Student: The target is a PepSY domain-containing protein from Xanthomonadaceae: MKSLCAGAALGLAVAAAPAAADPSNKWRIEISSDADSAGTIVFELLPVGGEPIAVAVQVPDETDENDVADLIRDTMEAQLAGRYSVEVDDGEDVLVKKLDGAADFDLRVRESTVADLGINLDRE

The starting design is an 83-residue minibinder: SRLVQEQVDFLFEIAEASAANPSAWHPLMAELERRISALGLYGDLEEILEVYRERARGDEIAANFYPNVKMSLKVMLKRHLRQ

A model of the two together, with the target as the first chain:
């Protein structure tokens, strides 16, 4: 707990620890439940040596897990075109893969306001 | 129709506001749903989506939000038909 006190002056942005993540050429987003509320999921993609890219996904209330996966896929495709391919696998998983010429990248859920939505990120 | 174009105008406003602040989306979409209900436009949701798609072709922000608009209108219709 001491790190909170030690890190405060260097900036509460100590939460930038995600920069220490393990970049990959491919990430899997696993959706494991329906959305129990409307909300926003903000994914953050950080290419090695590049700037963070935030993708906000606006999930309606009563969206089932396969529709959440489709929405994430379509939203990311629209915003990441030309650098990443995004596809749904097995109905509820979203695969994000870099294209040739893109850097390996880290992926995380920066925030989510969708109640009880099961999201898991797995580096592949 | 004029009413359809007005709803698409509002959707463009929602996209612009949400690009600046993601938390604007859901309250504004709830207002759209109230308008759709009050104006009796549930039968026009497909046309609203198609007009949005066509007009978004020259607007990067609107195009980026097309998947969110489509899903929101889909759920809006499903909710209405369940009644």
């Amino acid at each position: 707990m001491k790190s909170l006190c030690a890190g405060a002056a260097l900036g509460l942005a100590v939460a930038a620890a995600p920069a220490a993540a393990d970049p990959s050429n491919k990430w899997r987003i696993e959706i494991s439940s329906d959305a129990d509320s409307a909300g926003t999921i903000v994914f953050e993609l950080l290419p090695v040596g590049g700037e963070p890219i935030a993708v906000a996904v606006q999930v309606p209330d009563e969206t089932d897990e396969n529709d959440v996966a489709d929405l994430i896929r379509d939203t990311m495709e629209a915003q990441l075109a030309g650098r990443y391919s995004v596809e749904v696998d097995d109905g509820e998983d979203v695969l994000v893969k870099k294209l040739d010429g893109a850097a390996d990248f880290d992926l995380r859920v920066r925030e989510s306001t969708v109640a009880d939505l099961g999201i898991n990120l797995d580096r592949e | 129709s004029r009413l359809v174009q007005e709803q698409v105008d509002f959707l463009f406003e929602i996209a612009e506001a949400s690009a600046a602040n993601p938390s604007a989306w859901h309250p504004l979409m709830a207002e759209l749903e109230r308008r759709i209900s009050a104006l009796g436009l549930y039968g026009d949701l497909e046309e609203i989506l198609e007009v949005y798609r066509e007009r978004a072709r020259g607007d990067e922000i609107a195009a980026n939000f097309y998947p969110n608009v489509k899903m929101s209108l889909k759920v809006m219709l499903k909710r209405h038909l369940r009644q």

How does it sit?

Tutor: All structures and binding outcomes here are computed predictions, with no assay behind them. From the binder's second helix, Pro22, Trp25 and His26 gather around Gln58 on a target strand. From its fourth helix, Asn68 hydrogen-bonds to that glutamine's backbone, Met71 and Val75 cover target Pro60, and Asn64 and Pro67 lean on a target helix. Binder Lys74 and Lys78 form salt bridges with target Asp67, and binder Arg82 with target Glu62.

Student: What does M71F do to the binder?

Tutor: Predicted binding stays about level. Phenylalanine keeps methionine's contacts with target Pro60, Asp67 and Leu71 and adds Thr63. However, binder His26 loses its hydrogen bond to target Gln58 and binder Lys74 its salt bridge, which may offset the extra packing.

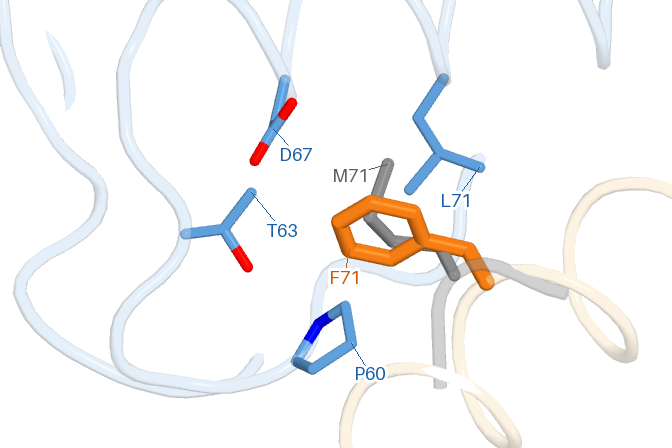
M71F beside target Pro60, Thr63, Asp67 and Leu71, with the old side chain gray, the new one orange and target residues blue. In every panel, a dashed line is a polar contact in that particular model; some don't hold up in repeat predictions, and the text doesn't count them.

Student: And S72D?

Tutor: That is a predicted loss. Serine only grazes target Pro60, whereas aspartate rests against it, and binder Arg79 picks up contacts with target Asp61 and Glu62. Added contacts don't explain a loss, but a negative charge may be unwelcome beside a nonpolar proline and an acidic loop.

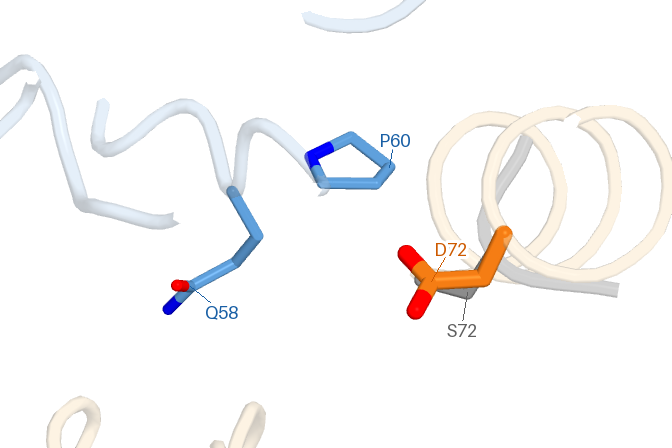
S72D with target Gln58 and Pro60.

Student: How about W25D together with R82H?

Tutor: The pair brings a predicted loss. Aspartate still touches target Gln58, with much less surface to offer than tryptophan, and histidine drops arginine's salt bridge to target Glu62. Binder Pro22 and His26 both lose hydrogen bonds to Gln58, though binder Ser18 gains one. This variant cannot separate the two edits.

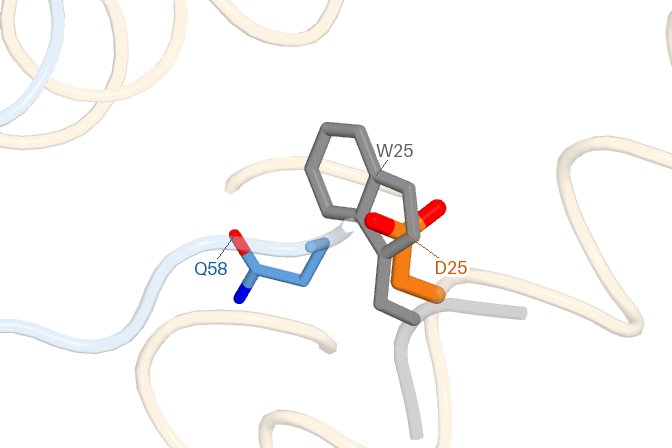
W25D with target Gln58.

Student: What happens with H26N?

Tutor: The predicted loss is large. Histidine lies against target Ala38, Gly39 and Gln58, hydrogen-bonding to the Gly39 backbone and to Gln58. Asparagine retains only the Ala38 contact. It is polar too, but apparently lacks the ring's reach and shape for linking those strands.

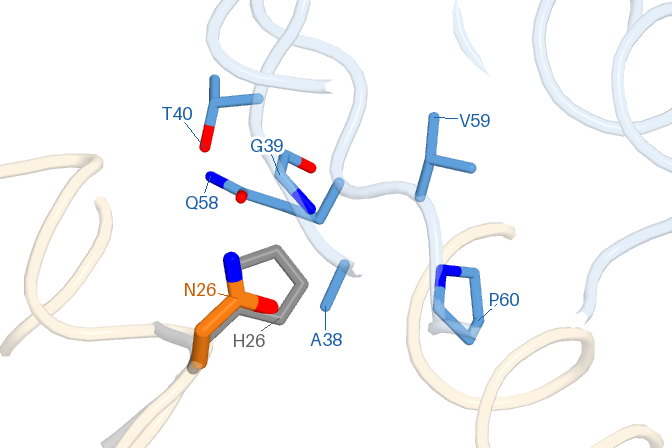
H26N among target Ala38, Gly39, Thr40, Gln58, Val59 and Pro60.

Student: And N64H with N68R?

Tutor: Together they give a predicted loss. His64 hardly reaches target Gln79, which asparagine packed against. Arg68 still touches target Gln58 but gives up the hydrogen bond to its backbone, and the binder's second helix sheds several contacts. The missing bond is a plausible cause, though neither edit is isolated.

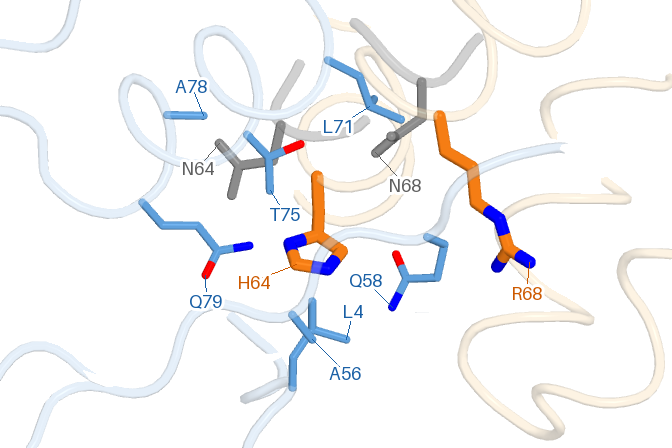
N64H and N68R near target Gln58, Leu71, Thr75 and Gln79.

Student: What about S72A and R79A?

Tutor: Little changes in the prediction. Alanine at 72 brushes target Pro60 as serine does, and alanine at 79 removes only faint contacts with target Asp61 and Glu62. Neither original side chain seems to contribute much here, so the starting design remains the running best.

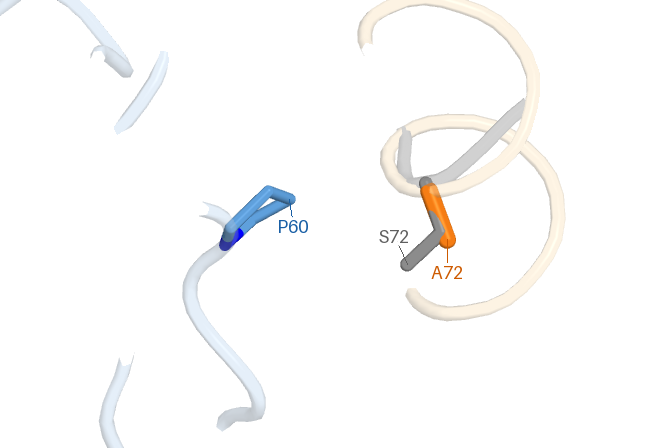
S72A with target Pro60.

Student: How does P67V fare?

Tutor: It comes out as a predicted loss. The binder's proline nestles against target Asp74, Thr75 and Ala78, while valine touches only Asp74. Binder Pro22 and Asn68 also lose their hydrogen bonds with target Gln58. Proline's compact, rigid ring may help set how the helices meet.

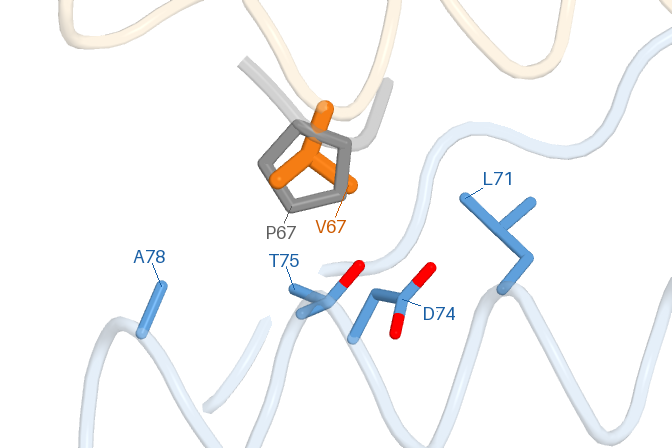
P67V with target Leu71, Asp74, Thr75 and Ala78.

Student: And N68Y?

Tutor: A large predicted loss follows. Tyrosine spreads over target Val57, Gln58 and Thr75, but hydrogen-bonds to the backbone of Ala56 instead of Gln58. Binder Asn64 also leaves target Gln79. The long side chain probably overshoots the original bonding site, and the wider packing does not compensate.

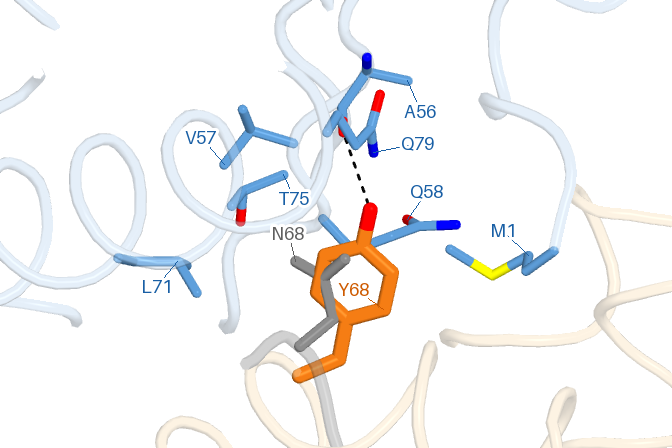
N68Y with target Ala56, Val57, Gln58, Leu71 and Thr75.

Student: What does P22K do?

Tutor: It gives a predicted gain and becomes the running best. Lysine trades proline's contact with target Ala56 for Val42 and forms a salt bridge with target Glu111, while its backbone keeps the hydrogen bond to Gln58. Binder Arg79 also pairs with target Glu62. Lysine likely suits this spot because its hydrocarbon stem can pack while its charged tip reaches an acid.

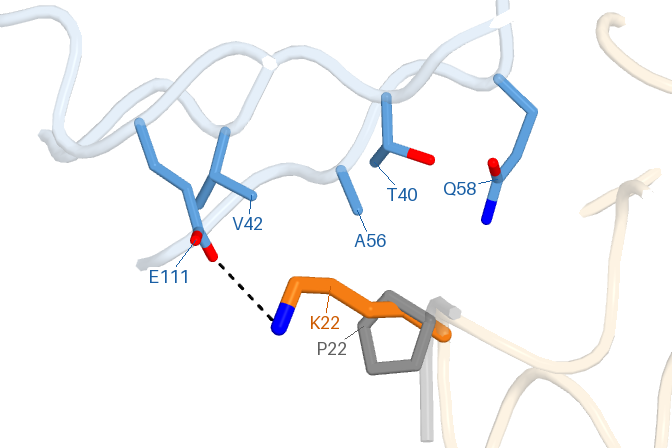
P22K with target Val42, Ala56, Gln58 and Glu111.

Student: With Lys22 in place, what about K74L?

Tutor: The result is a predicted loss. Lysine's salt bridge to target Asp67 disappears, and leucine scarcely touches that residue. Charge appears useful here, even with binder Lys78 nearby.

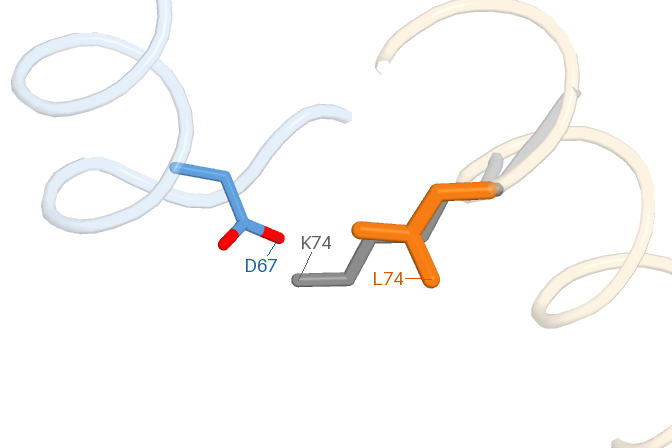
K74L with target Asp67.

Student: And R79V?

Tutor: The prediction hardly moves. Valine gives up arginine's salt bridge and only skims target Glu62. That pairing seems dispensable, perhaps because binder Arg82 can serve the same glutamate.

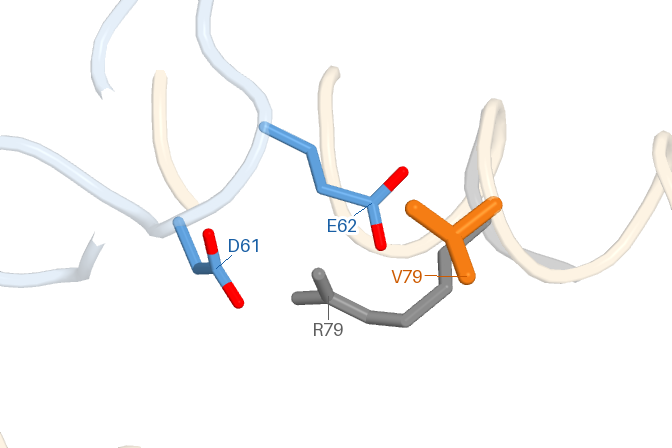
R79V with target Asp61 and Glu62.

Student: What comes of N68H?

Tutor: A predicted gain, so it joins Lys22 in the running best. Histidine keeps asparagine's hydrogen bond to the target Gln58 backbone and extends the packing to Val57, Leu71 and Thr75, although binder Asn64 loses touch with target Gln79. Both arginine and tyrosine lacked that bond, which suggests extra bulk helps here only while it survives.

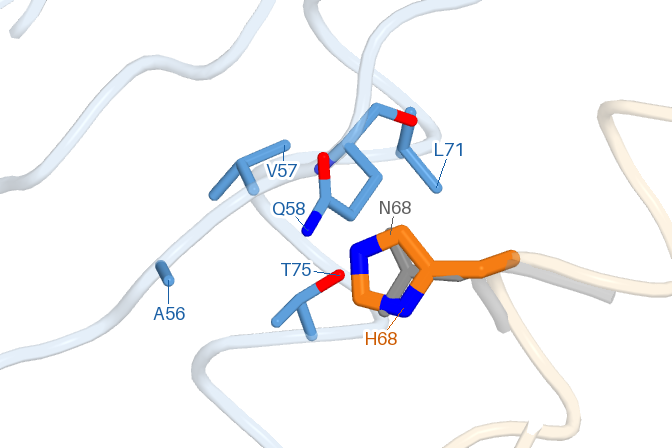
N68H with target Val57, Gln58, Leu71 and Thr75.

Student: How about L39K?

Tutor: Predicted binding is essentially unchanged. This position is on the binder's second helix, and neither leucine nor lysine makes lasting contact with the target, so the new charge has no partner there.

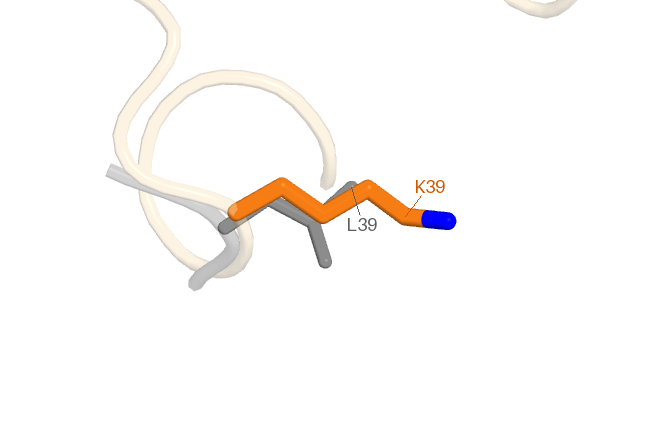
L39K, with no target residue close enough to be drawn.

Student: And V75R?

Tutor: That edit causes a large predicted loss. Valine sits against target Pro60 and Thr63. Arginine keeps Pro60, hydrogen-bonds to the Glu62 backbone and pairs with Asp67, but binder Lys78 loses its salt bridges to target Asp64 and Asp67. The long, charged side chain probably competes with its neighbor in a space better suited to something small and nonpolar.

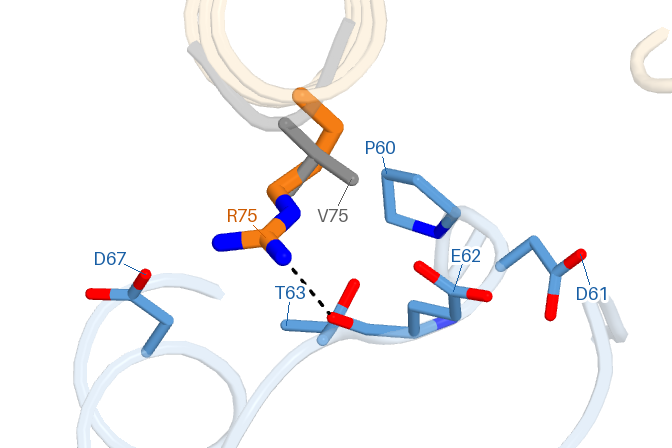
V75R with target Pro60, Glu62, Thr63 and Asp67.

Student: What does R79K change?

Tutor: Next to nothing in predicted binding. Arginine hydrogen-bonds to the target Asp61 backbone and pairs with Glu62, whereas lysine pairs with Asp61 and still lies against Glu62. As the alanine and valine variants suggest, this position is permissive.

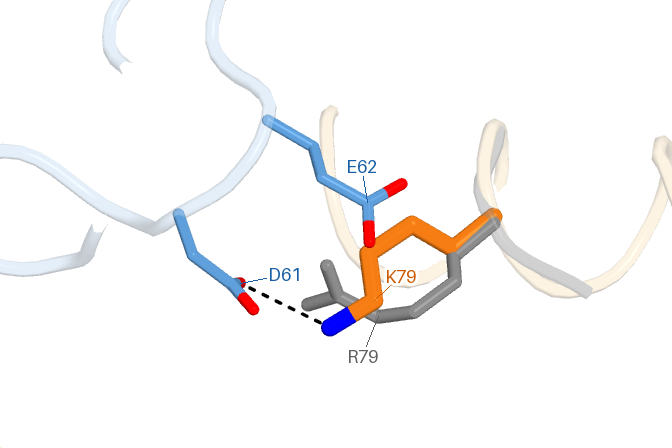
R79K with target Asp61 and Glu62.

Student: And R82W?

Tutor: It is a predicted tie with the running best. The salt bridge to target Glu62 goes, and tryptophan finds no stable contact. Binder Arg79 may cover for it. This also hints that W25D drove the earlier loss with R82H, though the replacement and background differ.

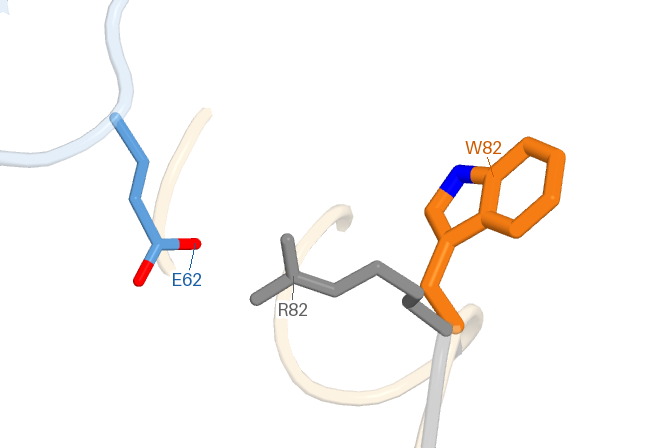
R82W with target Glu62.

Student: What about N64L with F65A?

Tutor: They yield a predicted gain, and both are carried forward. Asn64 has no lasting target contact in the running best, whereas leucine settles against target Ala78, a natural nonpolar partner. Neither phenylalanine nor alanine at 65 engages the target, and binder His68 loses some packing on target Thr75. The leucine contact may explain the gain, but F65A could act through the binder's own fold, so the credit stays with the pair.

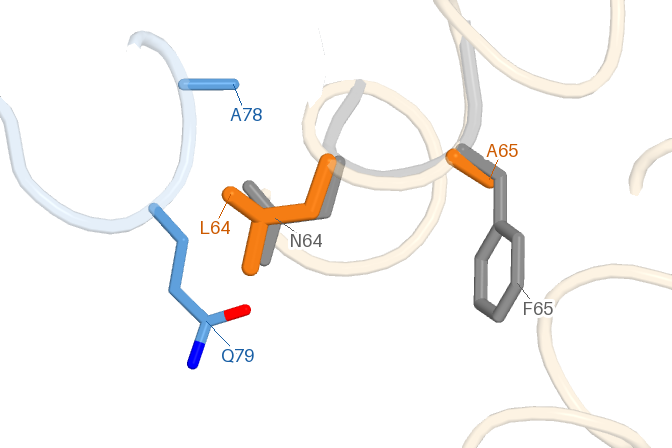
N64L and F65A with target Ala78 and Gln79.

Student: Which design is best overall?

Tutor: The one carrying P22K, N64L, F65A and N68H, a large predicted gain over the start with a confidently modelled interface: SRLVQEQVDFLFEIAEASAANKSAWHPLMAELERRISALGLYGDLEEILEVYRERARGDEIAALAYPHVKMSLKVMLKRHLRQ

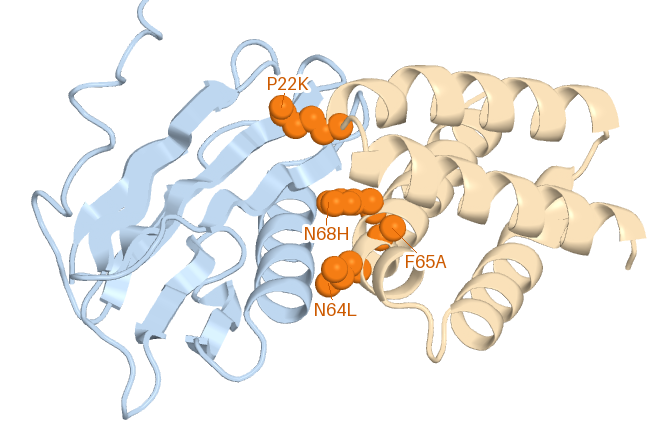
The final complex, with the target pale blue, the binder pale orange and side chains that differ from the start as orange spheres.

Student: So what does this target want from a binder?

Tutor: The predictions favor a close hold around target Gln58. Binder His26 links it to Gly39, Trp25 packs beside it, and His68 bonds to its backbone while reaching the target helix. Lysine at binder position 22 adds a salt bridge to target Glu111.

Along the binder's fourth helix, they favor nonpolar packing: proline at 67 against the target helix, methionine or phenylalanine at 71, and compact valine at 75 over target Pro60. Leucine at 64 is favored in company with alanine at 65. Positive charge belongs at 74, and probably 78, facing target Asp67, while 39, 79 and 82 each tolerate change.

They disfavor asparagine at 26, valine at 67, aspartate at 72, leucine at 74, arginine at 75 and possibly aspartate at 25, along with side chains at 68 that abandon the target Gln58 backbone. New contacts seem worth little when they displace the hydrogen bonds and salt bridges that anchor the interface.